User: How does a binder grip a helical surface where aromatic rings and small nonpolar side chains lie beside acidic ones? The target is a bacterial Nif11 domain-containing protein, and the binder is a nanobody.

Target sequence: MLIQEILTKTGESTQSIVREHLMLQGFAKQSRYQAECALFEKKYGCTLDQFKQQLSVKEQENFVAEDDLLDWEYASAALEWWNDCLKSLRHVA

Starting nanobody: QVQLVEYGGGSVQAGGYLRLSCVASGSNFLLYTMGWYRQAPGKERELVASITFRRDTNYADSVKGRFTISRDNAKNTVYLQMNSLKPEDTAVYYCAAKDFISRVYDYWGQGTQVTVSS

Computed backbone of the complex, before any changes:
Amino acid sequence: MLIQEILTKTGESTQSIVREHLMLQGFAKQSRYQAECALFEKKYGCTLDQFKQQLSVKEQENFVAEDDLLDWEYASAALEWWNDCLKSLRHVA
Amino acid sequence: QVQLVEYGGGSVQAGGYLRLSCVASGSNFLLYTMGWYRQAPGKERELVASITFRRDTNYADSVKGRFTISRDNAKNTVYLQMNSLKPEDTAVYYCAAKDFISRVYDYWGQGTQVTVSS
């Protein structure tokens, strides 16, 4: 059965299928990065901004905390990106 | 989207050194893999070095042990320290950025000339 036959039989458009797939990916990514941020907040007992400020005033090497800061900052930025992506996908309809 | 500006190009004698910097403007610098490419006249543009957000690096075989890529996420800047320069390193050097969702480098600087004389 050709993909075009499936689309005709189900009444689905290519755009609708792509949008739904991207939304599912977006929700999964949002959930992942929210959980990662929450784990760091629990581990350090503070917000990301507080953690950044604590580390910025120390000269002492702390490889674990510095690695965690990178991962936490990345997760926070990626979460914001996927939040904006989901907003955009909602407004396409 | 990001704008990239290269600094630090110039002319040096063989065996010398230069340090290139690339300043990124825009949001989400942390999410980019950063790279340095170069293009000599009549040749294809080639990857010289790349660095991820966690500072994992990759180098072209021709520059391993001589060049070092690094990044300063607080300053939105990536560096290329070039030691033991050879005439073969003469090229225009380009800073490039790859978004974390992309498979290719989407953003490019204007380039800076590096000339290594014998």

Reply: It has to cover the nonpolar surface while accommodating the charges. The structures and binding effects here are computed predictions, with no measurement behind them. Numbering runs sequentially along each chain, without an antibody scheme.

The nanobody starts with L30 and L31 in CDR1, F53 and R54 in CDR2, and F100 and I101 in CDR3 facing the target's helices.

User: The opening round is L30→D. What happens to a leucine site that rests against target E73 and Y74?

Reply: Predicted affinity is much lower, and no reliable pose emerges. Aspartate probably sacrifices nonpolar contact while bringing negative charge close to E73.

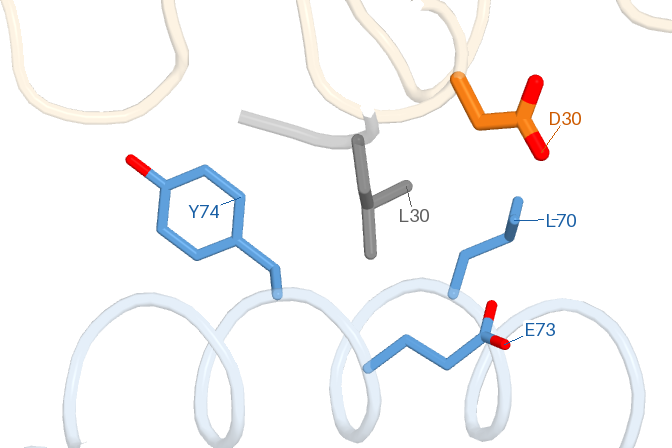
L30→D near target L70, E73 and Y74, with the old side chain gray, the new one orange and target residues blue. Here and below, any dashes link polar atoms that lie close in one sampled model; a bond that most other predictions lack is treated as absent in the text.

User: What about R54→L with R55→D? R54 forms a salt bridge with target D71, while R55 only grazes target L70.

Reply: The pair brings a large predicted loss, with the binding geometry uncertain. Removing two positive charges and adding a negative one plausibly suits this acidic patch poorly, though the mutations' effects cannot be separated.

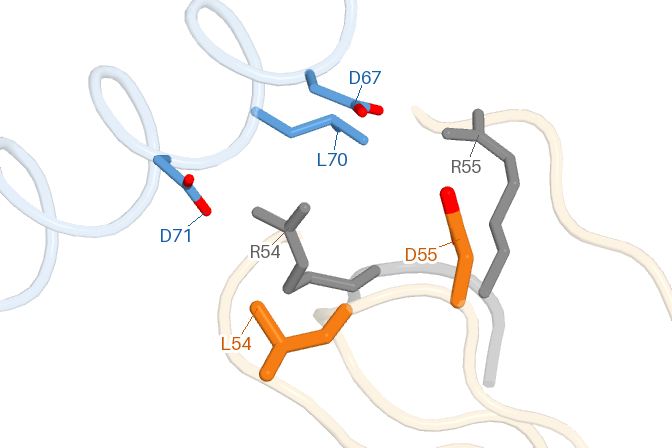
R54→L and R55→D overlaid on the earlier pose, with target D67, L70 and D71.

User: F53 lies against target L70 and Y74. How does F53→R fare?

Reply: It is expected to reduce affinity. The model cannot place this variant confidently, but arginine may be a poor substitute for a ring on those hydrophobic neighbours.

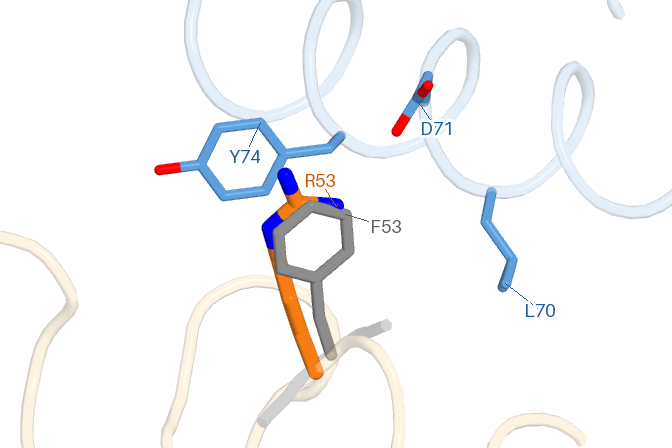
F53→R beside target L70, D71 and Y74.

User: Suppose L30→V and F53→M come together, changing the contacts with target E73 and Y74, and with L70 and Y74, respectively.

Reply: Predicted affinity is lower, with no dependable pose. A shorter side chain and a missing ring could both leave Y74 less covered; either or both may be responsible.

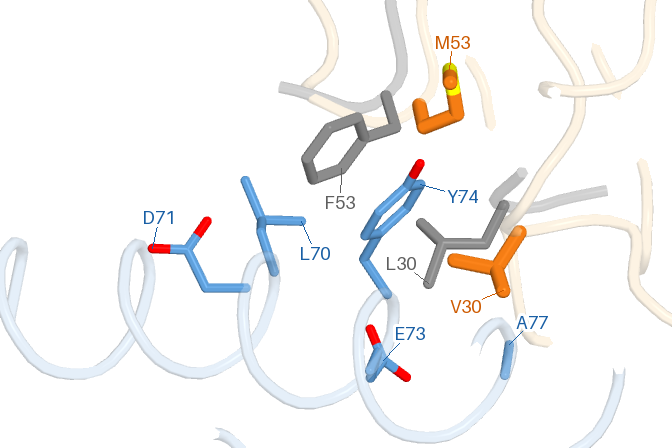
L30→V and F53→M with target L70, D71, E73, Y74 and A77.

User: And R54→I alone, replacing the salt bridge partner of target D71?

Reply: That is expected to reduce affinity sharply, and the placement is unresolved. With R55 intact, this points to R54 itself, presumably because isoleucine cannot pair with a carboxylate.

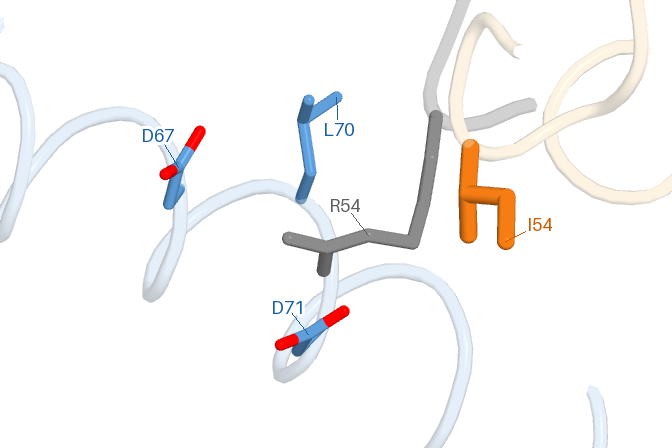
R54→I overlaid on the earlier pose, with target D67, L70 and D71.

User: In CDR3, I101 touches target W81 and W82. What does I101→M do?

Reply: It gives a predicted loss. Without a trustworthy pose, I can only suggest that flexible methionine fits the tryptophans less well than a compact, branched side chain.

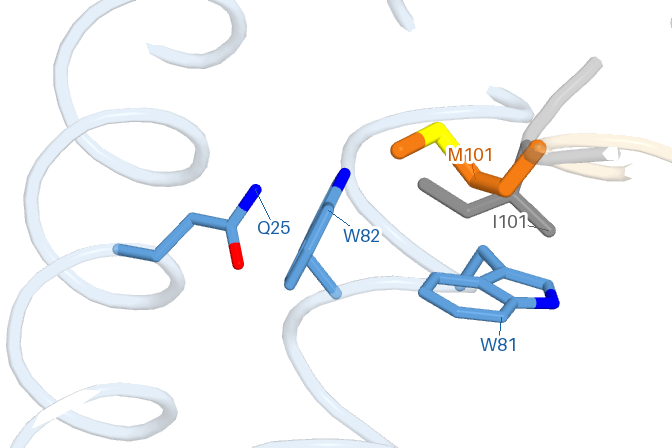
I101→M near target Q25, W81 and W82.

User: F53→Y adds a hydroxyl to the ring contacting target L70 and Y74. What follows?

Reply: Predicted affinity is higher, and this becomes the current lead. Y53 keeps both contacts and hydrogen-bonds to target D71, so it likely serves the nonpolar and acidic surfaces at once. Binder R54 also gains packing against target D67 and D71, and binder F100 against target W82.

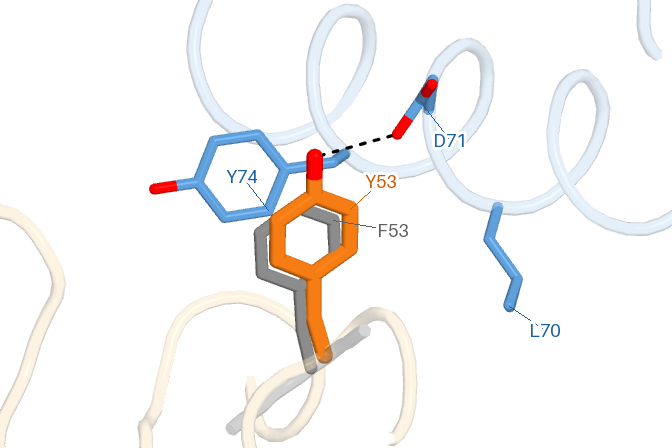
F53→Y with target L70, D71 and Y74.

User: With Y53 carried forward, what about L31→M? The leucine sits against target Y74, A77 and A78.

Reply: The result is a predicted loss. Methionine reaches the same residues, but binder F100 loses contact with target W82. Leucine's shape may help seat the neighbouring loop.

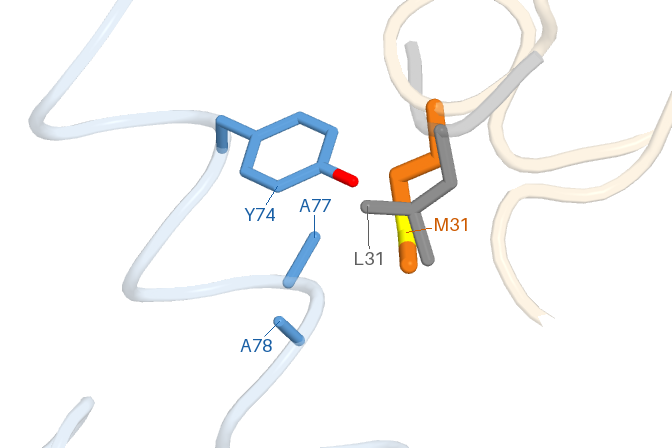
L31→M against target Y74, A77 and A78.

User: In the current lead, R54 lies along target D67, L70 and D71, forming salt bridges with both aspartates. How does R54→Y compare?

Reply: Predicted affinity is far lower, and the model settles on no convincing pose. Tyrosine can donate a hydrogen bond, but lacks the positive charge that these aspartates seem to favor.

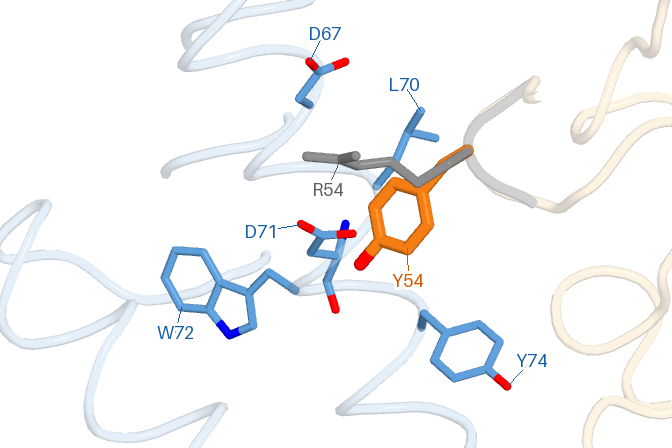
R54→Y overlaid on the earlier pose, with target D67, L70, D71, W72 and Y74.

User: F100 contacts target Y74, A78, W81 and W82. What comes of F100→D?

Reply: It is expected to reduce affinity. Aspartate hydrogen-bonds to Y74, and binder L31 picks up target W81, but these apparently cannot replace the ring's broad packing.

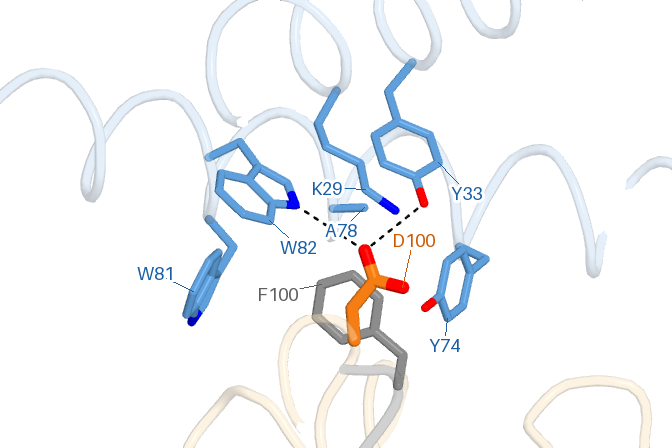
F100→D among target K29, Y33, Y74, A78, W81 and W82.

User: And L31→V, shortening the side chain on target Y74, A77 and A78?

Reply: Predicted affinity is lower. Valine retains those partners, yet binder L30 loses target Y74, and binder R54 loses its packing on target D67 and L70. The shorter residue may alter how the loops sit.

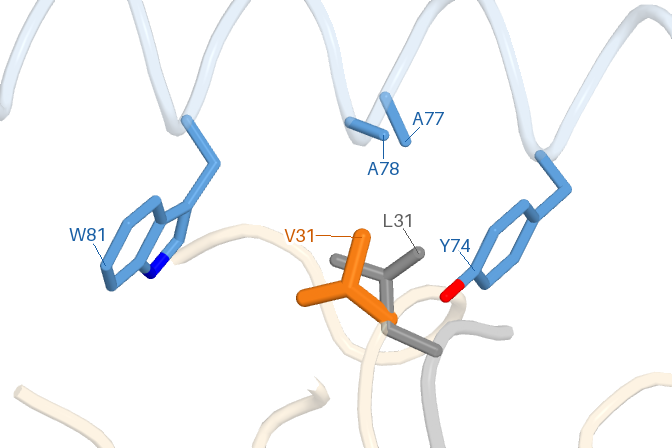
L31→V with target Y74, A77, A78 and W81.

User: F100→W enlarges the ring that meets target Y74, A78, W81 and W82. How does that go?

Reply: A large loss is predicted, with no clear binding arrangement. The indole may be too bulky for a space that accommodates phenylalanine.

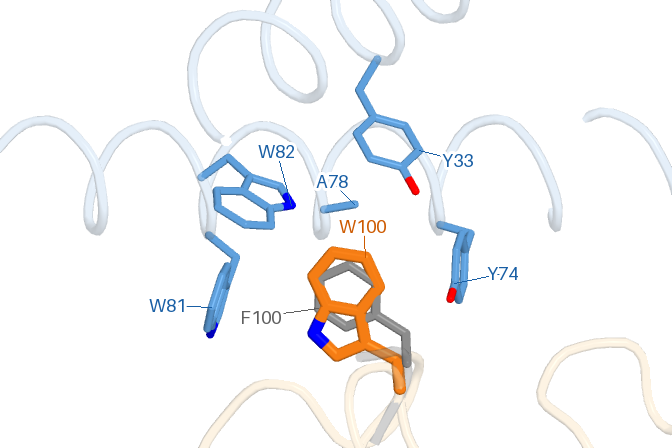
F100→W among target Y33, Y74, A78, W81 and W82.

User: What does L30→K do where leucine touches target E73 and Y74?

Reply: Lysine is expected to reduce affinity. It forms a salt bridge with E73 but gives up Y74. Binder L31 trades target A77 and A78 for E73, while binder F100 leaves target W81, gaining A77 and a backbone hydrogen bond to Y74. The new polar contacts probably do not repay the lost packing.

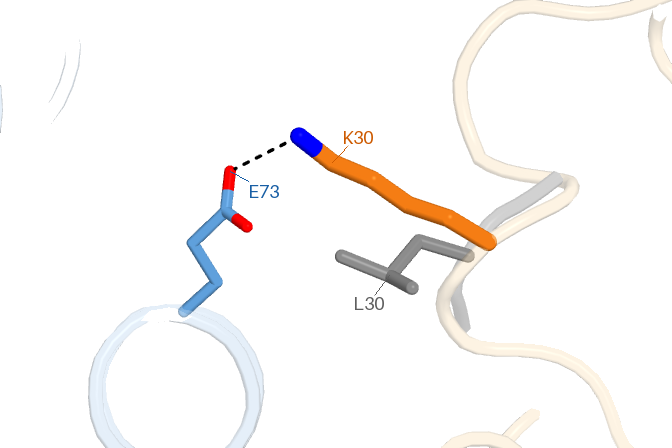
L30→K and target E73, with the earlier binder overlaid on the new pose.

User: Consider R54→N with R55→L. R54 bridges target D67 and D71 and touches L70, which R55 just brushes.

Reply: Together they give a predicted loss. L55 now rests on L70, but N54 makes only glancing contact with L70 and D71. The missing salt bridges are a likely cause, consistent with the other replacements at 54, though this round isolates neither mutation.

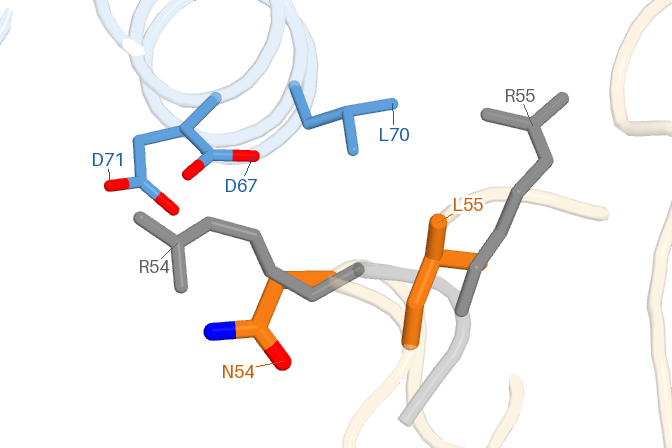
R54→N and R55→L beside target D67, L70 and D71.

User: L30→I moves the branch point of the side chain on target E73 and Y74. What is the effect?

Reply: There is a predicted gain, so I30 joins Y53 in the current lead. Its partners are unchanged, leaving the gain unexplained by contacts alone. Isoleucine may simply fit more snugly.

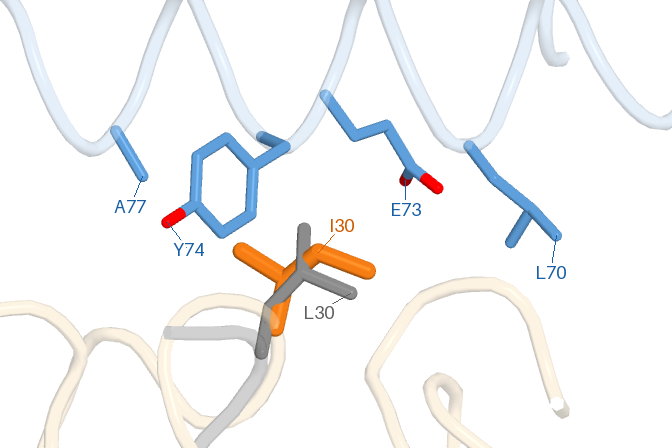
L30→I with target L70, E73, Y74 and A77.

User: How about D99→F with I101→T in CDR3? D99 has no consistent target contact, and I101 now touches target W81.

Reply: The pair is expected to enhance affinity, and both enter the current lead. F99 meets W81, T101 contacts W81 and W82, and binder F100 gains target Y33. Fuller coverage of this aromatic cluster may explain it, but neither mutation can take the credit alone.

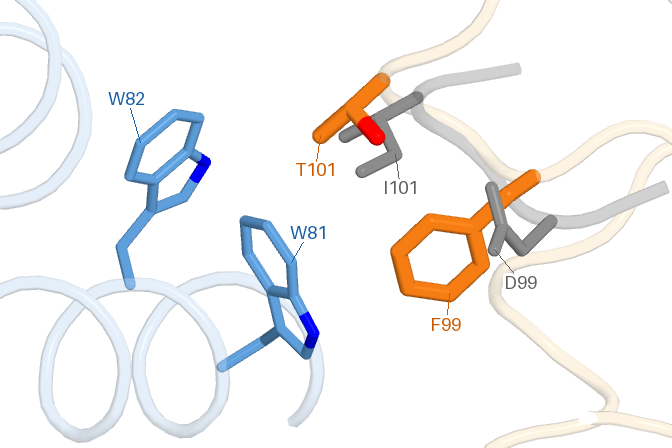
D99→F and I101→T beside target W81 and W82.

User: What happens with L31→R, at the leucine lying on target Y74, A77 and A78?

Reply: Predicted affinity is much lower. The pose shifts, with arginine forming a salt bridge to target E80, hydrogen-bonding to the A77 backbone and touching A77 and W81. It loses Y74 and A78, and binder F100 loses target Y33. A long, charged side chain seems ill suited to this shallow nonpolar patch.

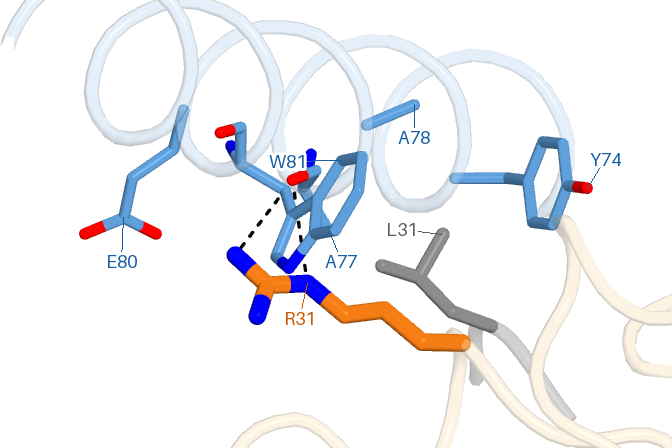
L31→R near target Y74, A77, A78, E80 and W81.

User: Which design comes out best overall?

Reply: The one carrying L30→I, F53→Y, D99→F and I101→T. Its predicted affinity is much higher than the starting nanobody's, and its interface is modelled with confidence.

Final sequence: QVQLVEYGGGSVQAGGYLRLSCVASGSNFILYTMGWYRQAPGKERELVASITYRRDTNYADSVKGRFTISRDNAKNTVYLQMNSLKPEDTAVYYCAAKFFTSRVYDYWGQGTQVTVSS

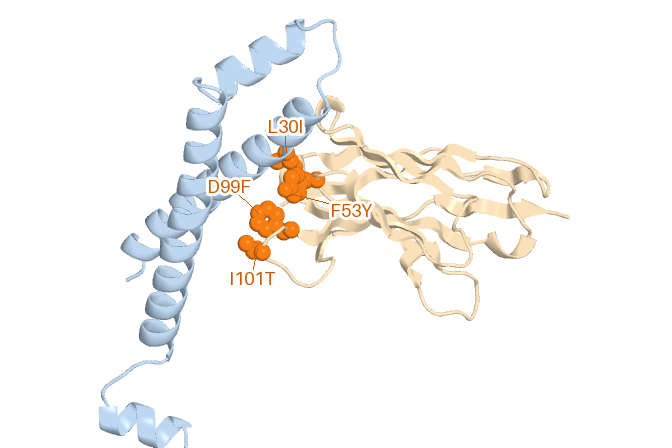
The final complex, with the target pale blue, the binder pale orange and side chains that differ from the start as orange spheres.

User: So what does this target want from a binder?

Reply: The predictions favor branched hydrophobic residues in CDR1: isoleucine at 30 against target E73 and Y74, and leucine at 31 over Y74, A77 and A78. In CDR2, they favor tyrosine at 53, covering target L70 and Y74 while hydrogen-bonding to D71, and arginine at 54, pairing with D67 and D71. In CDR3, they favor phenylalanine at 100 amid target Y33, Y74, A78, W81 and W82, flanked by F99 and T101, which are supported only as a pair.

They argue against removing the charge at 54, placing methionine at 31 or 101, shortening 31 to valine, or enlarging 100 to tryptophan. They also disfavor the charged replacements tried at 30, 31, 53 and 100, even where a new salt bridge or hydrogen bond forms.